Interviewer: The target is a DUF951 domain-containing protein from Chloroflexota: MAIIIDIGAKIQLKKPHPCGSYDWIVTRLGSDIGLLCVLCNRRIMLSRSQLDRRIKEIASNNQDSIAGE

The starting design is an 87-residue minibinder: GEIIEYLDEDYARLIKKLKSGSRLIVSLYQEKNSAVIGLLIIDKNGNRKYYEEPIKKSKFSKEEQKEIIRRYKRKMLKKYGLLHLLQ

Backbone model:
Amino acid sequence: MAIIIDIGAKIQLKKPHPCGSYDWIVTRLGSDIGLLCVLCNRRIMLSRSQLDRRIKEIASNNQDSIAGE
Amino acid sequence: GEIIEYLDEDYARLIKKLKSGSRLIVSLYQEKNSAVIGLLIIDKNGNRKYYEEPIKKSKFSKEEQKEIIRRYKRKMLKKYGLLHLLQ
């Protein structure tokens, strides 16, 4: 499945961060992807291939406040 | 006892059930250019304590993952004053 993500998107990974959380916010896009752990606020950088292997799903987050259009 | 799980080629963890009923989980979590060791303790009531130490190396063989996880388990339990949990 092709991965289409934007900064601010909430995503779930197949395996948890060591703190126990599966949920991440995308903070950076590029050749590498920046993620913020929702539970412990740890920031990590993954390659696109690492993310592709680990991603479970992308949550569409309408609470990104921009939906006021 | 201890169980070592290899969840992915770049994610391994050690799970130990402690005499108190708590679980100790020590994870090697690999990032792009680095890795972390995470120490997670979950007591029988579900309360969580989490500690994390960075490791600059990002690629580990399976043998290296096992060795590093066991070494950091003891090192981190000592650093955070938690060695008594191993009794």

How does it sit?

Designer: Its strands lie against the target loop from Lys15 to Cys19, with binder Tyr11, Tyr29 and Tyr50 doing much of the packing. Acidic binder residues pair with target Arg42, Arg53 and Arg54, and binder Lys32 pairs with target Asp32. All structures and binding outcomes here are computer predictions, not measurements.

Interviewer: The first step combines Asp10→Glu and Tyr11→Val. Asp10, in a loop, forms salt bridges with target Arg53 and Arg54. Tyr11, on strand 2, rests against target Lys15 and Pro16 and hydrogen-bonds to the proline's backbone. Is the variant predicted to bind more strongly?

Designer: No, more weakly, with no reliable bound arrangement. A longer acid may misalign the salt bridges, or valine may be too small to replace the ring.

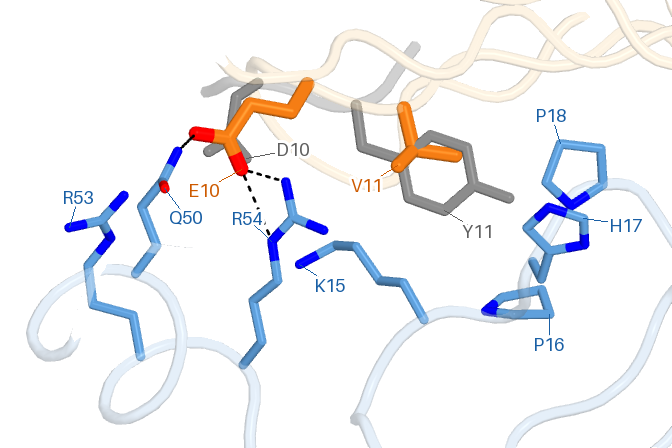
Asp10→Glu and Tyr11→Val, old side chains gray and new ones orange, with target residues including Lys15, Pro16, Arg53 and Arg54 in blue. In every panel, a dashed line is a polar contact in that particular model; only those that persist from model to model count as bonds in the text.

Interviewer: Leu40, on strand 4, grazes target Pro18, Cys19 and Gly20. Is the predicted binding worse after Leu40→Ile?

Designer: Yes, and the binder's placement becomes uncertain. Such light contacts don't explain the loss.

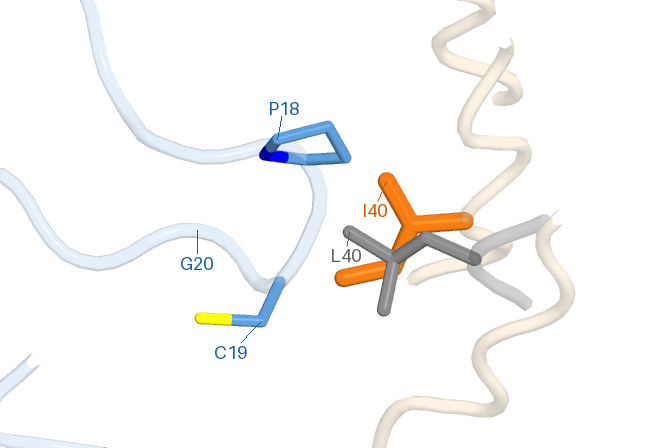
Leu40→Ile beside target Pro18, Cys19 and Gly20.

Interviewer: Tyr50, on strand 5, covers target His17, Pro18 and Cys19. With Tyr50→Ser, would the modelled binder hold on more firmly?

Designer: No, about as firmly, so tyrosine stays. Serine only brushes Cys19. Binder Tyr11 loses its hydrogen bond and Ser27 its packing, but binder Asp8 gains a salt bridge to target Lys15 and Tyr29 reaches target Pro16, which may compensate.

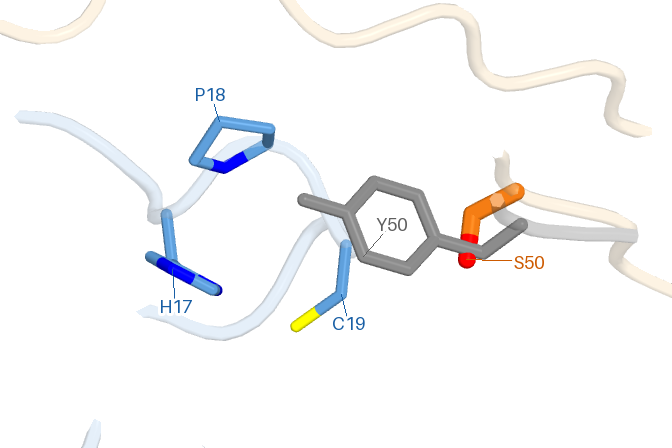
Tyr50→Ser beside target His17, Pro18 and Cys19.

Interviewer: Ser27, on strand 3, touches target Pro18, while Glu52, on strand 5, lies against target Arg42 in a salt bridge. Do Ser27→Asn and Glu52→Leu together reduce predicted binding?

Designer: Yes, and no dependable complex emerges. Crowding at the proline or a greasy group beside the arginine could be responsible.

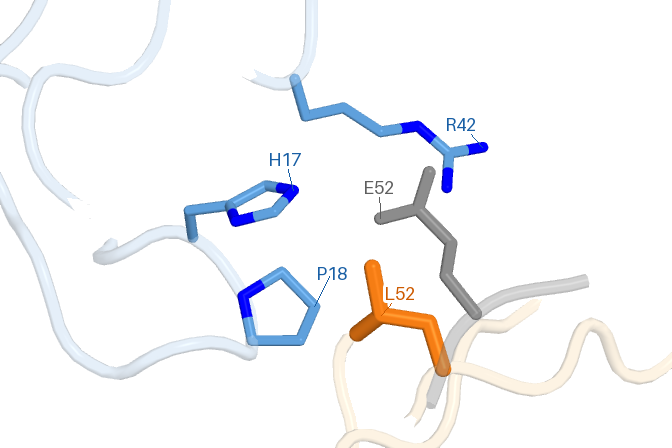
Glu52→Leu with target His17, Pro18 and Arg42.

Interviewer: Back at the light contact with target Pro18 to Gly20, does Leu40→Glu weaken computed binding?

Designer: It does, leaving no clear placement. A negative charge may sit poorly near that loop's backbone oxygens.

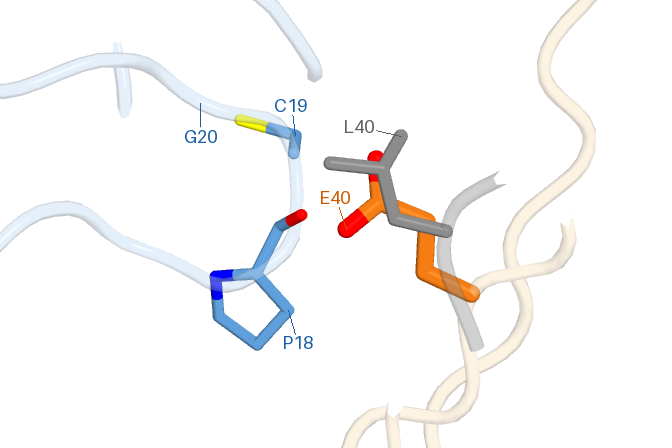
Leu40→Glu beside target Pro18, Cys19 and Gly20.

Interviewer: Binder loop residue Glu9 pairs with target Arg53. Is Glu9→Ile predicted to bind more strongly?

Designer: No, more weakly, and its position is unresolved. Isoleucine cannot form the salt bridge, which suggests that the charge matters.

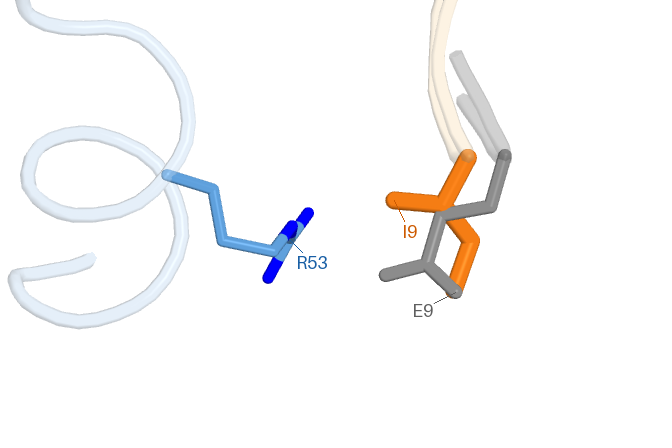
Glu9→Ile, overlaid on the earlier pose, near target Arg53.

Interviewer: Glu52→Gln changes the binder's salt-bridge partner for target Arg42. Is that expected to bind worse than the working design?

Designer: No, about the same, and it isn't kept. Glutamine still lies against Arg42, now joined by binder Tyr50, so this salt bridge seems dispensable.

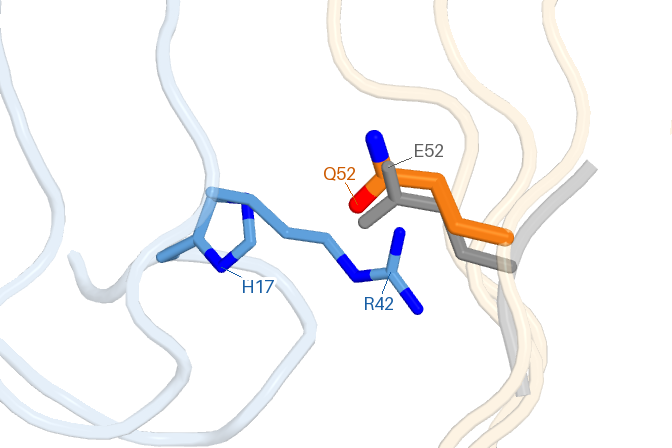
Glu52→Gln with target His17 and Arg42.

Interviewer: Asp10→Leu replaces the acid bridging target Arg53 and Arg54. Would the predicted hold be firmer?

Designer: No, less firm, with no trustworthy arrangement. The two arginines probably need an acidic partner here.

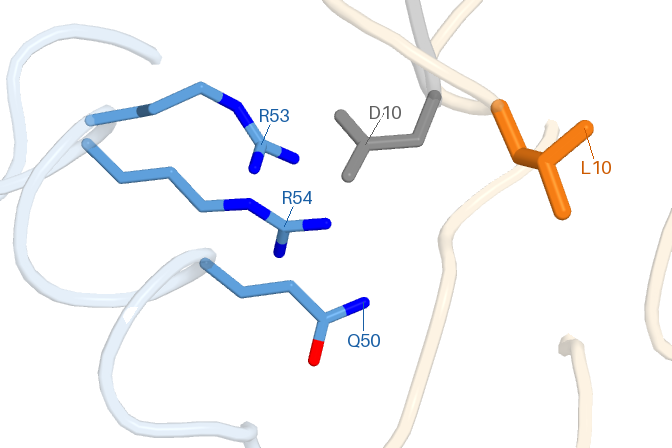
Asp10→Leu, overlaid on the earlier pose, near target Gln50, Arg53 and Arg54.

Interviewer: Ala35, on strand 4, has no consistent target contact. Does Ala35→Ser reduce modelled binding?

Designer: No, binding holds, probably because serine makes no lasting contact either. Alanine stays.

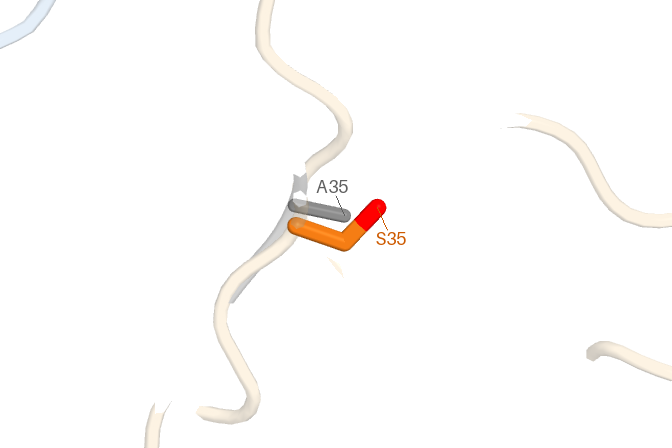
Ala35→Ser, with no target residue close enough to draw.

Interviewer: Gln30, on strand 3, hydrogen-bonds through its backbone to target Arg54. Does Gln30→Val weaken predicted binding?

Designer: No, it strengthens it greatly, and this becomes the working design. The backbone bond remains. Binder Asp8 pairs with target Lys15 and Tyr29 reaches target Pro16, while binder Tyr11 loses its hydrogen bond and Glu52 its packing. Valine favors strands, so it may steady this part of the binding surface without adding a contact itself.

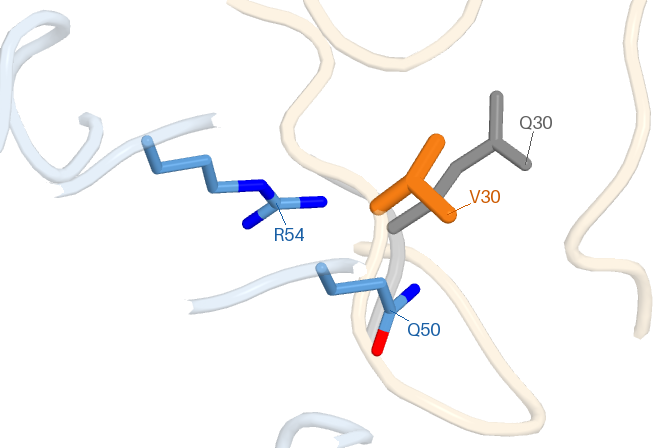
Gln30→Val near target Gln50 and Arg54.

Interviewer: Tyr6, in a binder loop, makes no regular target contact. Is Tyr6→Asp predicted to bind more strongly?

Designer: Yes, and it is carried forward. Aspartate settles against target Lys15. Opposite charges plausibly help, although no salt bridge appears.

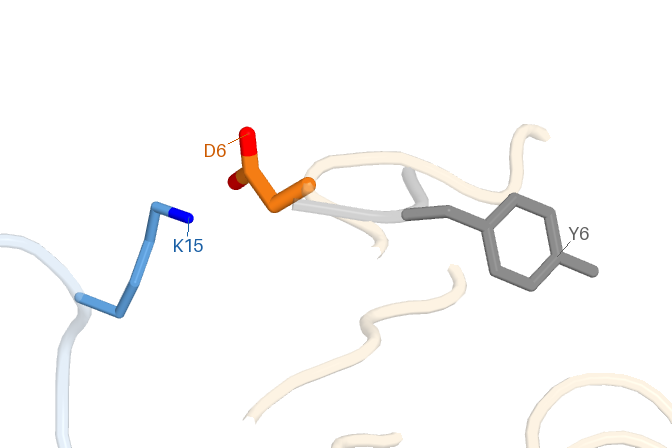
Tyr6→Asp beside target Lys15.

Interviewer: Val36, on strand 4, rests on target Pro18. Is the modelled binder worse after Val36→Asp?

Designer: Yes, far worse, with no convincing complex. Burying a charge against proline's nonpolar ring is probably costly, and aspartate also suits strands poorly.

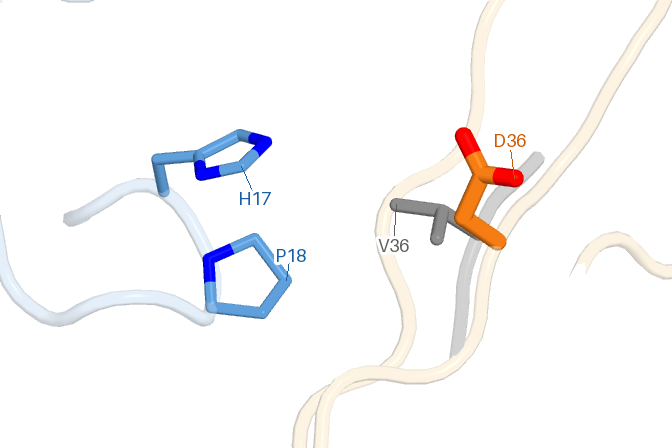
Val36→Asp, overlaid on the earlier pose, near target His17 and Pro18.

Interviewer: Binder Leu40 still skims target Pro18 to Gly20. Would Leu40→Arg give a firmer predicted hold?

Designer: No, about the same, so the working design stands. Arginine touches target Cys19 and hydrogen-bonds to its backbone. A flexible hydrogen-bond donor may fit better than isoleucine or glutamate, though those edits belong to the starting design.

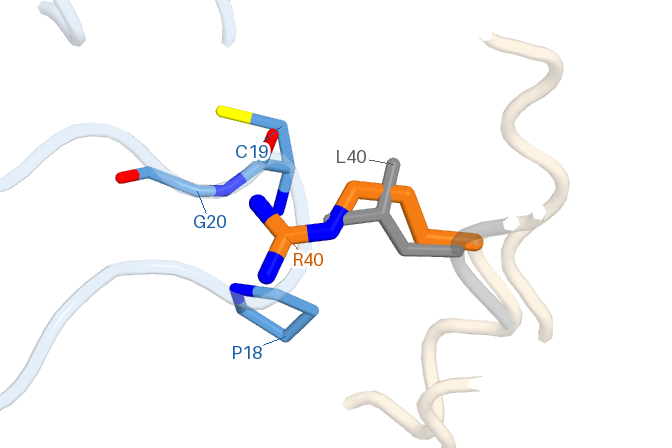
Leu40→Arg beside target Pro18, Cys19 and Gly20.

Interviewer: Binder Tyr50 now contacts target Pro18 and Cys19. Does Tyr50→Trp reduce computed binding?

Designer: Yes. Tryptophan meets target Cys19 and Cys40 but leaves Pro18, as do binder Ser27 and Val36. Binder Leu7 also replaces Asp6 against target Lys15. Since small serine is tolerated earlier, the larger ring may be pushing the strands off the proline.

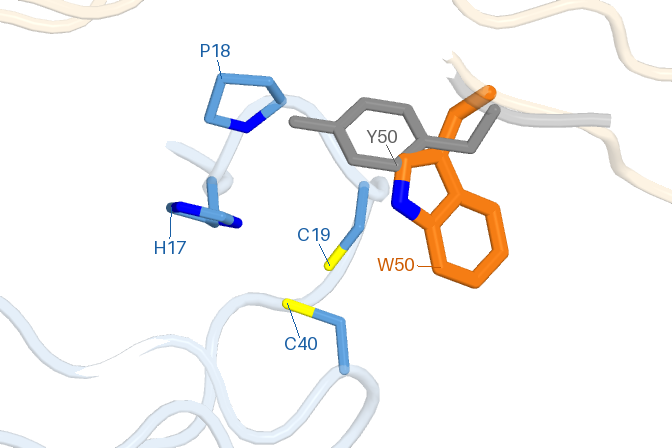
Tyr50→Trp with target His17, Pro18, Cys19 and Cys40.

Interviewer: Binder loop residue Glu31 lies against target Ile44, with a backbone hydrogen bond to target Gln50, and Glu52 pairs with target Arg42. Do Glu31→His and Glu52→Trp together weaken predicted binding?

Designer: Yes, greatly, and the binder cannot be placed reliably. Added bulk or losing two acids near an arginine-rich surface could explain it, but neither edit is isolated.

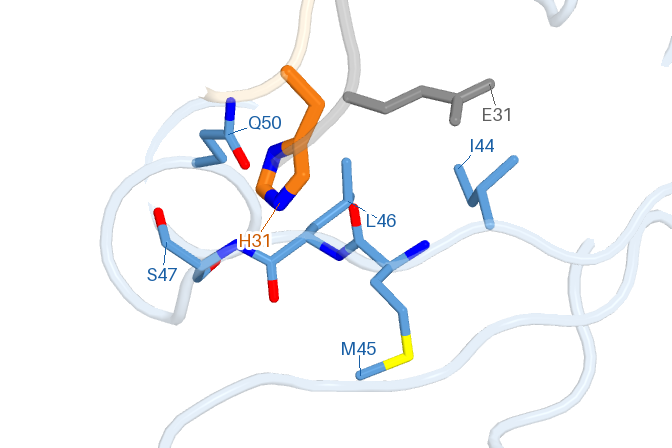
Glu31→His, overlaid on the earlier pose, near target Ile44 to Ser47 and Gln50.

Interviewer: Tyr29, on strand 3, now contacts target Pro16, His17, Pro18 and Trp24, while Leu40 grazes target Pro18 to Gly20. Is Tyr29→Phe with Leu40→Arg predicted to bind more strongly?

Designer: Yes, and both edits are kept. Phenylalanine retains those contacts and adds target Ile44, and arginine lies against target Cys19. Arginine alone makes little difference, which points to phenylalanine or the combination. Dropping the hydroxyl may let the ring fit this largely nonpolar patch better. Binder Asp6 also gains a backbone hydrogen bond to target Lys15.

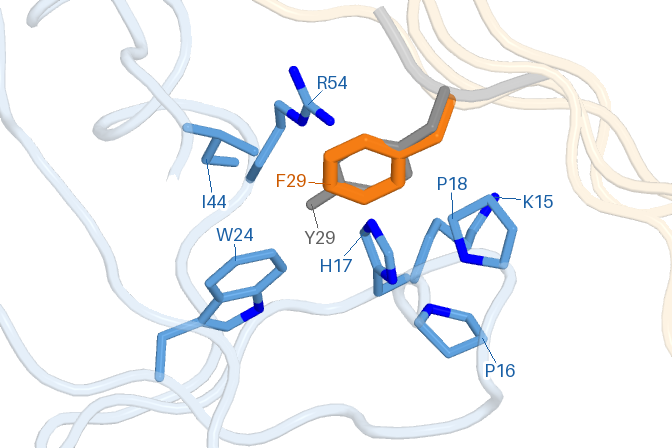
Tyr29→Phe with target residues including Pro16, His17, Pro18, Trp24 and Ile44.

Interviewer: Binder Ser27 and Val36 both touch target Pro18. Is predicted binding worse after a step combining Ser27→Ala and Val36→Asp?

Designer: Yes, far worse, with no settled placement. Val36→Asp alone causes a large loss, so this says little about alanine.

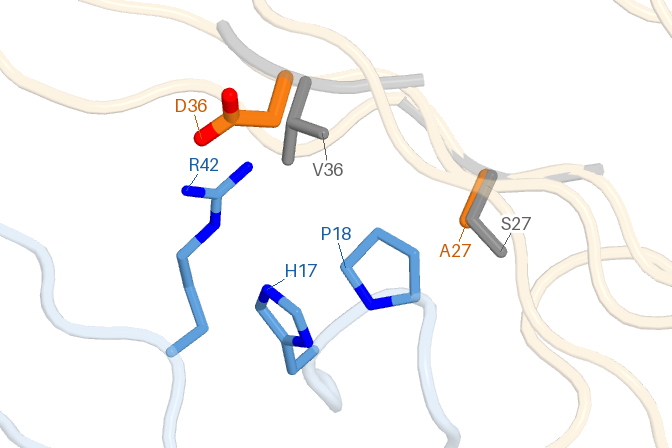
Ser27→Ala and Val36→Asp, overlaid on the earlier pose, with target His17, Pro18 and Arg42.

Interviewer: Which design comes out best?

Designer: The one carrying Tyr6→Asp, Tyr29→Phe, Gln30→Val and Leu40→Arg, with a confidently modelled interface and far better predicted binding than the start: GEIIEDLDEDYARLIKKLKSGSRLIVSLFVEKNSAVIGLRIIDKNGNRKYYEEPIKKSKFSKEEQKEIIRRYKRKMLKKYGLLHLLQ

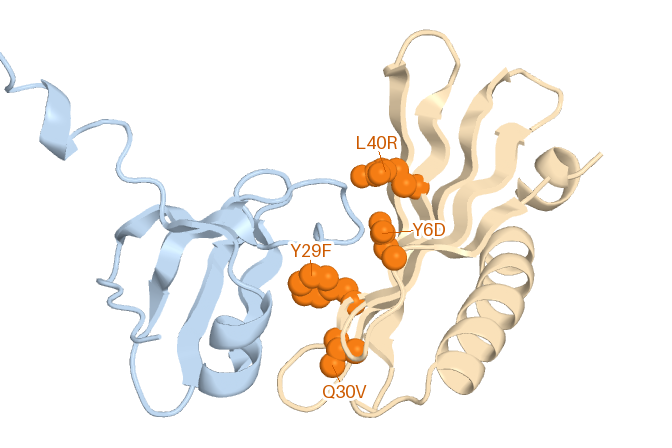
The final complex, target pale blue and binder pale orange, with side chains that differ from the start as orange spheres.

Interviewer: What does this target want from a binder?

Designer: The predictions favor nonpolar packing around target Pro18, from valine at binder position 36 and phenylalanine at 29, which also reaches target Trp24 and Ile44. They favor strand-forming valine at 30, where the backbone makes the contact. Around that center they favor acids, at 6 and 8 for target Lys15, at 9 for target Arg53, and at 10 for both Arg53 and Arg54. Binder Lys32 keeps its pairing with target Asp32, though no step tests it.

The binder tolerates arginine at 40, serine at 35 or 50, and glutamine at 52. The predictions argue against aspartate at 36, hydrophobic replacements at 9 or 10, isoleucine or glutamate at 40, and tryptophan at 50.